# A nanobody against malonate decarboxylase acyl carrier protein

The target is a bacterial malonate decarboxylase acyl carrier protein. Its site spans a strand, a neighbouring helix and the loop between them.

Target sequence: MTKRGYVGVVASGDLEILVEPSPNDIAQVTIRTQTEGFGPIWQAIFDRFFQDNNIAAQIQINDFGATPGVVNLRLAQVVEVID

Starting nanobody: AVQLQASGGGFVQPGGSLRLSCAASGFTFSDYNMGWFRQAPGKEREFVSYISYDGRILYYEDSVKGRFTISRDNSKNTVYLQMNSLRAEDTATYYCAAVSGYGYPPDEREYDYWGQGTQVTVSS

The predicted pose of the binder on its target:
Amino acid sequence: MTKRGYVGVVASGDLEILVEPSPNDIAQVTIRTQTEGFGPIWQAIFDRFFQDNNIAAQIQINDFGATPGVVNLRLAQVVEVID
Amino acid sequence: AVQLQASGGGFVQPGGSLRLSCAASGFTFSDYNMGWFRQAPGKEREFVSYISYDGRILYYEDSVKGRFTISRDNSKNTVYLQMNSLRAEDTATYYCAAVSGYGYPPDEREYDYWGQGTQVTVSS
């Protein structure tokens, strides 16, 4: 993975995702969310994402109330636009 | 016995930096997510930052994002909080905490174990 990626919409029920190459080859996600109780869901989504996508990326998420389905859709979109 | 030993606090001028450490023992550190909280006198304890057990998922309270960086070293059973661009409002006792389950990281009621805290004082 060699390019930045940005997808999403600043809107209720959606999220923004920014993906950048990791300078230390460590995959990390920084999450800003207003939705309580989604911690286990976020962990599960990214455990699967990193299992399915072998990338060393710094990912920033700004969540505006996205459902797990929307999160997964936006992740798939950002993978398509990087590299 | 479970212990979380926080250290690295001190007195610093505004704009300065400190690095907090929290050494863990008595449990399998690599199975636990870690958080930092802080409490100023007369205020409720507030969430600062969180790092998942594998170091991959991070959360920051809005007022510290971009200034504070959480990290962990599972080989040393230690979680860190690098604090840059410190301000007077960062003055507080900083506590590390551990949770093996998943939950909402800012919710202190989710955490299983707590450290004794380390004092950070930012004064002009």
């Amino acid at each position: 993975m060699t390019k930045r990626g940005y997808v999403g919409v600043v809107a209720s029920g959606d999220l923004e995702i920014l993906v950048e190459p990791s300078p230390n080859d460590i995959a990390q996600v920084t999450i800003r969310t207003q939705t309580e109780g989604f911690g286990p869901i976020w962990q599960a989504i990214f455990d699967r994402f990193f299992q399915d996508n072998n990338i060393a990326a710094q990912i920033q998420i700004n969540d505006f109330g996205a459902t797990p389905g929307v999160v997964n859709l936006r992740l798939a979109q950002v993978v398509e636009v990087i590299d | 016995a479970v212990q979380l030993q926080a250290s690295g606090g001190g007195f610093v001028q505004p704009g300065g930096s400190l690095r907090l450490s929290c050494a863990a023992s008595g449990f399998t550190f690599s199975d636990y997510n870690m958080g930092w909280f802080r409490q100023a006198p007369g205020k409720e304890r507030e969430f600062v930052s969180y790092i998942s057990y594998d170091g991959r998922i991070l959360y920051y309270e809005d007022s510290v994002k971009g200034r504070f960086t959480i990290s962990r070293d599972n080989s040393k059973n230690t979680v860190y909080l690098q604090m840059n661009s410190l301000r007077a409002e960062d003055t507080a006792t900083y506590y590390c905490a551990a949770v093996s389950g998943y939950g909402y990281p800012p919710d202190e009621r989710e955490y299983d174990y707590w450290g004794q805290g380390t004092q950070v004082t930012v004064s002009s």

Residues are numbered sequentially along each chain, not by an antibody scheme. All structures and binding effects here are computed, not measured.

In the starting model, the backbone of binder R56 and L58, in CDR2, hydrogen-bonds to the target strand, while binder D62 forms a salt bridge with target R32. CDR3 meets the helix and loop. Each design mutates the parent sequence, meaning the best nanobody so far.

## S100R+Y111M

Does S100R+Y111M give a stronger binder, a weaker binder or no change? A far weaker predicted binder. Neither original CDR3 residue steadily contacts the target, yet the mutant cannot be placed reliably. The contacts do not explain this.

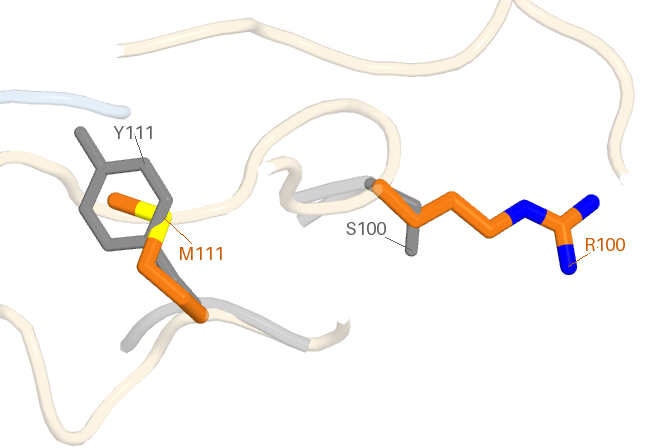
S100R+Y111M overlaid on the parent pose, with old side chains gray, new ones orange and no target residue (blue in other close-ups) near enough to draw. Each close-up shows one of several predicted models, with close polar atoms joined by dashes; the description keeps to bonds found in a majority of the models.

## I57Y+Y104H

Is predicted binding preserved, improved or reduced following I57Y+Y104H? Greatly reduced. Binder I57 nestles among target I31, Q43 and F46, and binder Y104 rests against target E36. No dependable complex emerges afterwards. Tyrosine may crowd the space between strand and helix, though either mutation could be responsible.

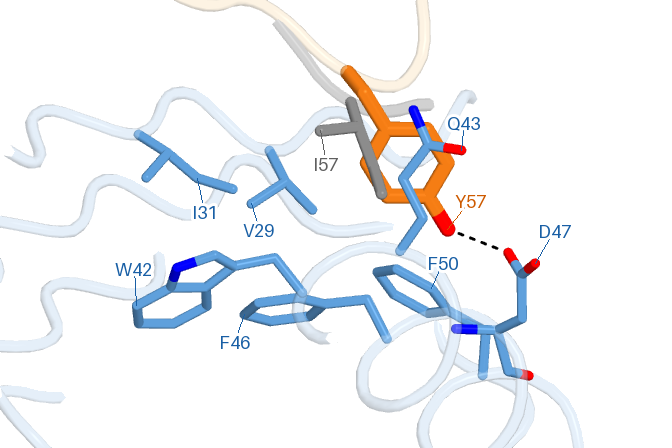
I57Y among target I31, Q43, F46 and their neighbours.

## Y53F+Y102I

Gain, loss or no change from Y53F+Y102I? A large predicted loss. Both binder tyrosines lie against target Q43, and Y102 also covers target P40. Removing one hydroxyl and one ring leaves the binding mode uncertain, perhaps because the helix is less well matched.

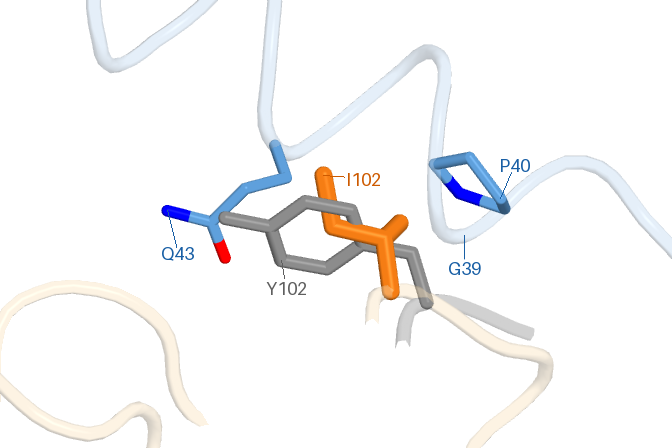
Y102I beside target G39, P40 and Q43.

## Y53Q+G103W

Does Y53Q+G103W cost anything in binding? Yes, heavily, by prediction. The binder gives up a ring against target Q43 and a glycine that grazes target G39 and P40. No convincing arrangement results; tryptophan may be too bulky so near the helix.

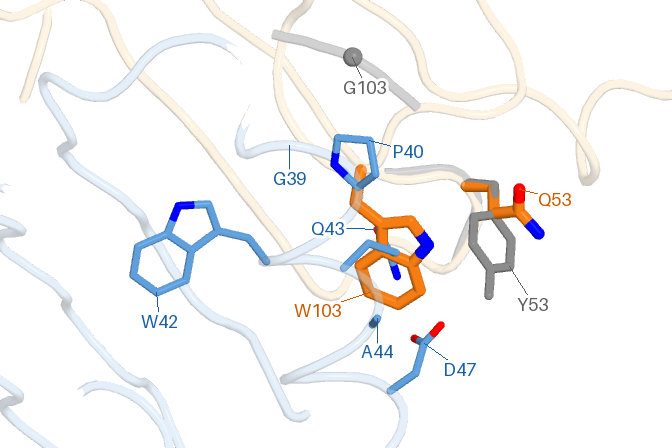
Y53Q+G103W overlaid on the parent pose near target G39, P40, Q43 and D47.

## Y53H+G103Y

Is Y53H+G103Y deleterious to binding? Yes, severely so in the model. Histidine keeps a ring at the position facing target Q43, but a large side chain again replaces glycine. The complex is unresolved, which fits crowding without proving it.

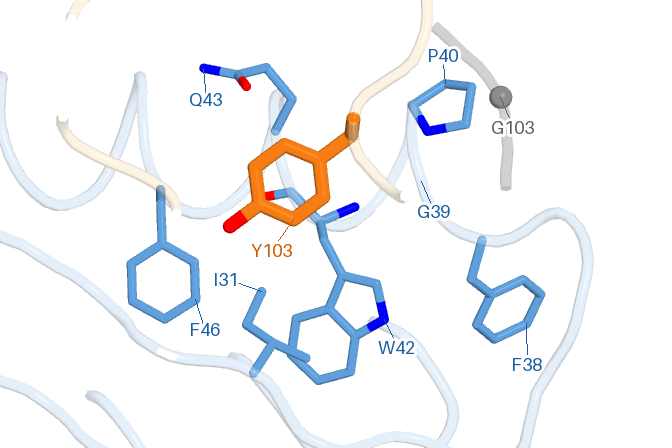
G103Y overlaid on the parent pose near target G39, P40, W42 and Q43.

## R56K+G103T

Does R56K+G103T strengthen or weaken the modelled complex? It weakens it greatly. Binder R56 leans on target F50. Lysine keeps the charge but lacks the flat guanidinium group, while threonine adds a branch beside the helix. With no trustworthy pose, the cause stays open.

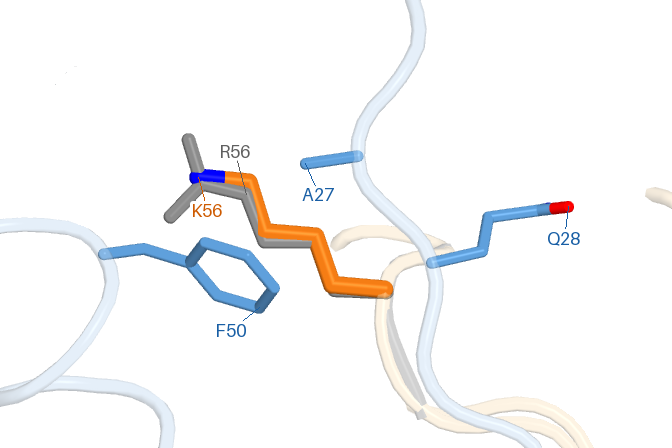
R56K overlaid on the parent pose beside target A27, Q28 and F50.

## L58Y+Y104L

Where does L58Y+Y104L belong: stronger, weaker or unchanged? Much weaker, as computed. Binder L58 pairs its backbone with target V29 and I31 and lies over T30. The mutant finds no clear placement. A larger ring may disturb that pairing, or leucine may poorly replace tyrosine against target E36.

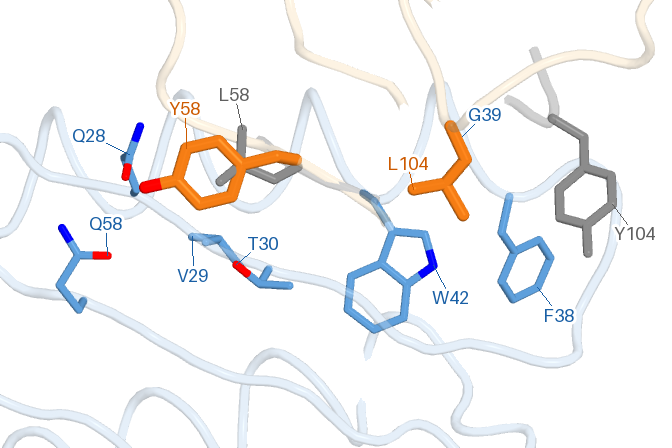
L58Y+Y104L overlaid on the parent pose near target V29, T30, F38 and G39.

## Y104D+D107N

Does Y104D+D107N preserve, improve or reduce predicted binding? It improves it greatly, and this design becomes the parent sequence. Binder position 104 trades contact with target E36 for hydrogen bonds to the backbone of target G37 and G39, fitting closely against G37. Aspartate often accepts bonds from exposed amides at the start of a helix, a plausible reason here.

Binder Y102 also gains a hydrogen bond to target D47, while binder I57 loses contact with target I31. Position 107 makes no steady contact before or after, but its contribution cannot be separated.

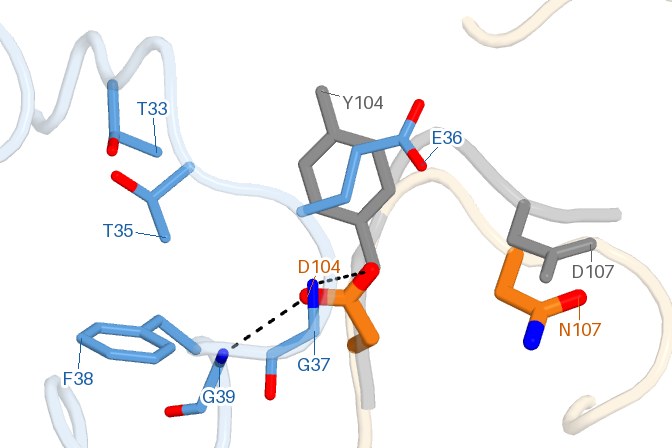
Y104D+D107N with target E36, G37, F38 and G39.

## Y53S+R56E

Is Y53S+R56E a gain, a loss or no change? A large computed loss. Binder Y53 now only brushes target Q43, while binder R56 still meets target V29 and F50. Shrinking one and reversing the other's charge gives no credible complex; glutamate may suit that aromatic neighbour poorly.

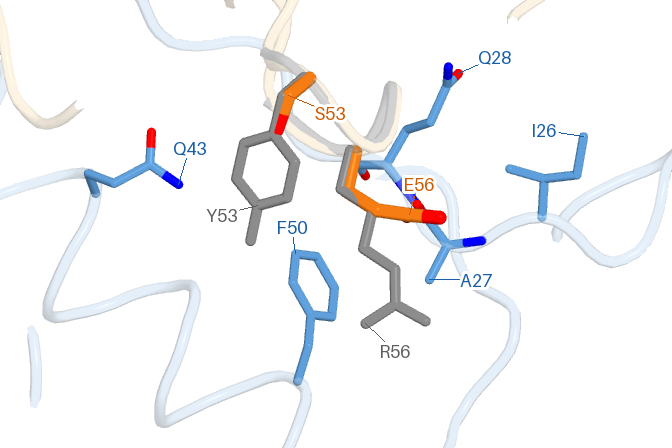
Y53S+R56E overlaid on the parent pose near target Q28, Q43 and F50.

## R56F+G103P

Is there a binding cost to R56F+G103P? No, predicted binding roughly holds, and the parent sequence stays. Binder F56 keeps the backbone bond to target V29 and the contact with F50, suggesting that positive charge is dispensable here. Proline skims target G39, P40 and Q43. Binder Y50 gains a hydrogen bond to target Q43, and binder I57 and L58 add strand contacts, without net benefit.

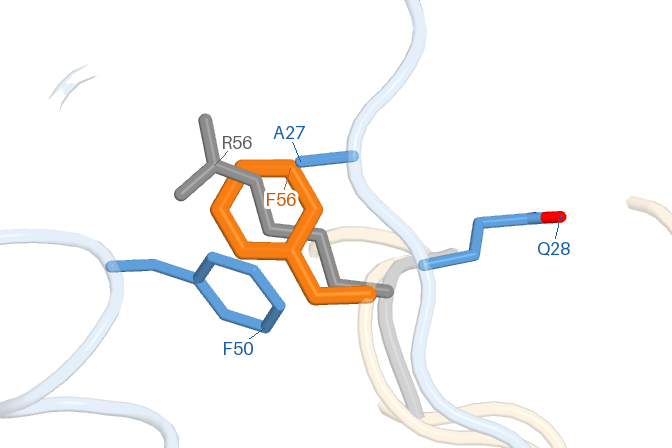
R56F beside target A27, Q28 and F50.

## Y53D+Y102F

Does Y53D+Y102F harm binding? Yes, the predicted harm is large. Binder F102 still covers target P40 and Q43 but lacks the hydroxyl that bonds to D47. Binder D53 makes no lasting contact, and binder D104 loses its bond to target G39. Both lost bonds may matter, as may added negative charge near target D47.

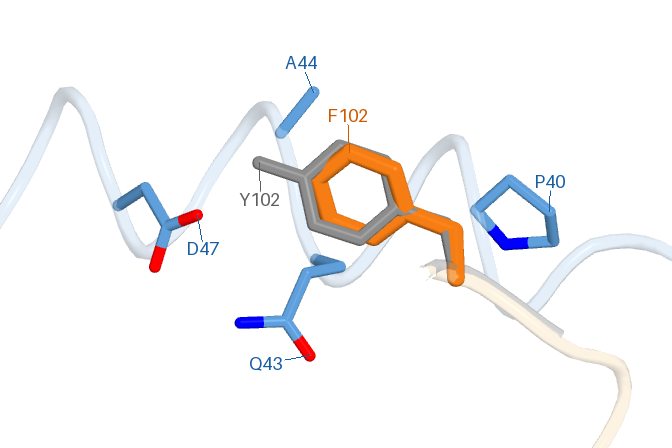
Y102F beside target P40, Q43, A44 and D47.

## R56N+Y59I

Is the complex stronger or weaker with R56N+Y59I? Far weaker, by prediction. Binder R56 and Y59 cover target F50 and I31, respectively. Shorter replacements might not reach these hydrophobic residues, but the new geometry is too uncertain to tell.

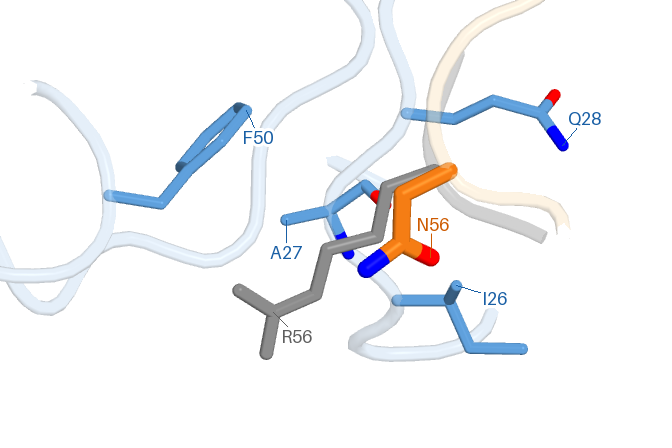
R56N near target I26, A27, Q28 and F50.

## R56S+L58T

Stronger binder, weaker binder or no change with R56S+L58T? A much weaker binder is expected. Both positions bond to the target strand through their backbones, yet the mutant has no reliable pose. Their side chains probably matter too, by covering target F50 and T30.

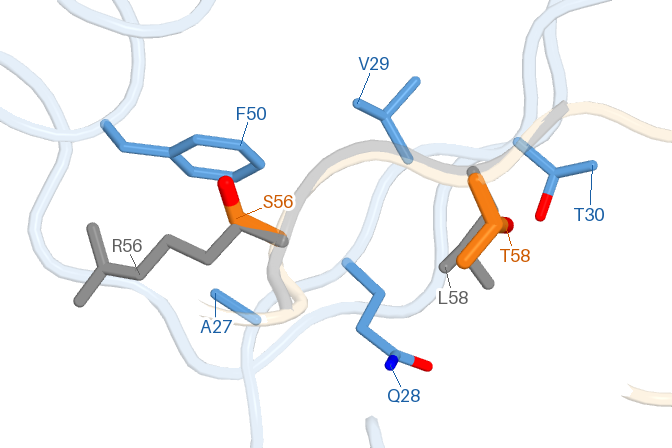
R56S+L58T overlaid on the parent pose near target V29, T30 and F50.

## R56I+I57F

After R56I+I57F, is modelled binding preserved, improved or reduced? Sharply reduced. Binder I57 now sits among target V29, Q43 and F46, and the mutant cannot be positioned with confidence. As with I57Y, a ring may fit badly, although neither design tests it alone.

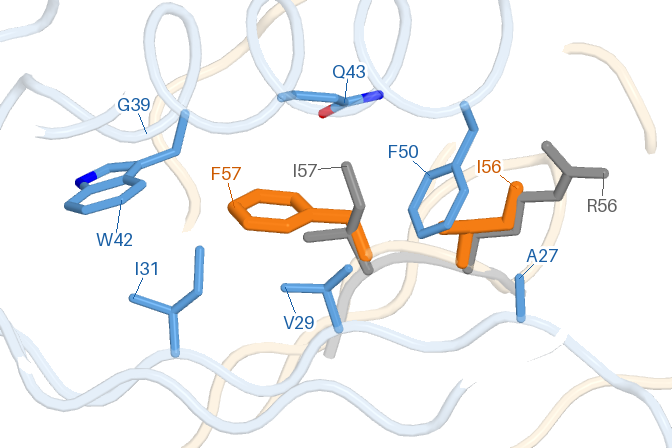
R56I+I57F near target V29, I31, Q43 and F50.

## D54N+G103P

Does D54N+G103P bring gain, loss or no change? A predicted gain, making this the parent sequence. Binder D54 lies near the like-charged target D47; neutral asparagine just brushes it, presumably easing repulsion. Proline keeps glycine's light helix contacts and adds one with target Q43, to which binder Y50 again bonds. Since G103P brings no gain alongside R56F, D54N may be the main contributor, but neither is isolated.

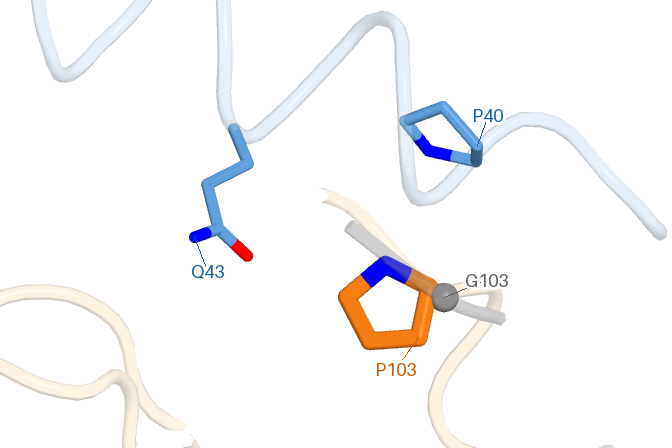
G103P beside target P40 and Q43.

## Y50I+Y59L

Does Y50I+Y59L cost any binding? Yes, a great deal in the model. Binder I50 cannot make tyrosine's hydrogen bond to target Q43, though binder L59 still meets target I31. Strand contacts shift and binder D104 loses both bonds to the target backbone, suggesting a disturbance across the interface.

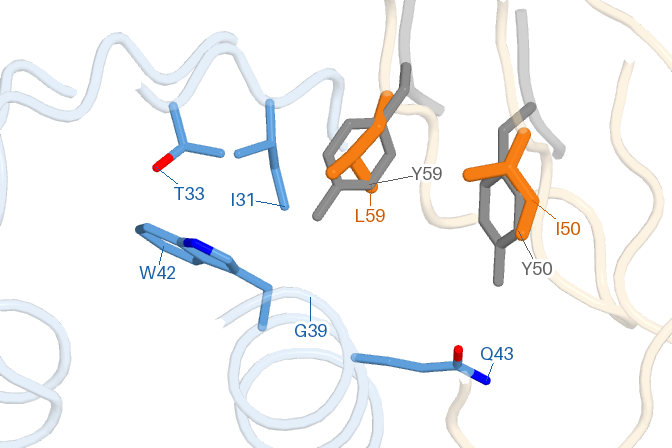
Y50I+Y59L near target I31, W42 and Q43.

## Y53W+D104F

Is Y53W+D104F deleterious? Yes, predicted binding falls steeply. In this parent, binder Y53 hydrogen-bonds to target D47, whereas tryptophan finds no steady partner. Binder F104 rests on target T35 and E36 but cannot replace aspartate's bonds. Binder Y102 also loses its hold on target A44 and D47. Ring contacts apparently cannot offset these losses.

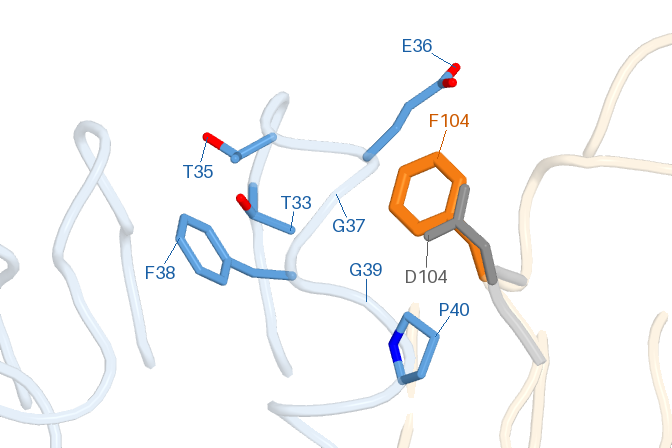
D104F near target T35, E36, G37 and G39.

## What the target wants

The best design carries D54N+G103P+Y104D+D107N. It has a confidently modelled interface and is predicted to bind far better than the start.

Final sequence: AVQLQASGGGFVQPGGSLRLSCAASGFTFSDYNMGWFRQAPGKEREFVSYISYNGRILYYEDSVKGRFTISRDNSKNTVYLQMNSLRAEDTATYYCAAVSGYPDPPNEREYDYWGQGTQVTVSS

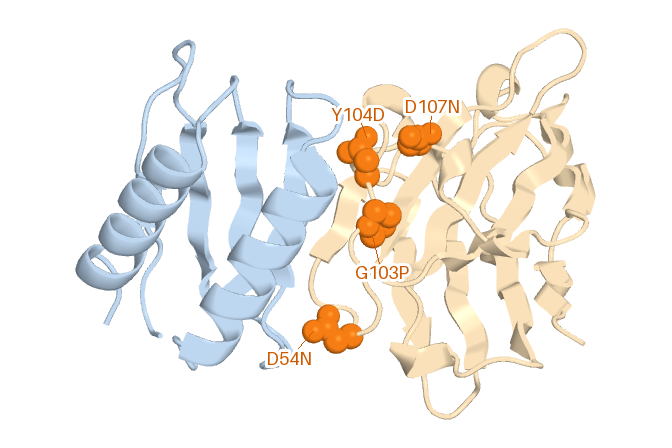
The final complex, with the target pale blue, the binder pale orange and the mutated side chains as orange spheres.

Along the target strand, the predictions favor backbone pairing through binder positions 56 and 58, with arginine or possibly phenylalanine at 56 to cover target F50. Binder I57, L58, Y59 and Y60 supply packing, and D62 supplies an acid for target R32.

Along the helix, they favor binder tyrosines at 50, 53 and 102, hydrogen-bonding to target Q43 and D47, with binder N33 and the G101 backbone also bonding to Q43. They further favor neutral asparagine at 54 together with proline at 103, and aspartate at 104 for the backbone of target G37 and G39.

They disfavor designs with rings at 57 or 58, short polar residues at 56, bulky residues at 103, hydrophobic replacements at 104, or substitutions of Y50, Y53, Y59 or Y102. Because every mutation is tested in a pair, these single-position preferences remain inferences.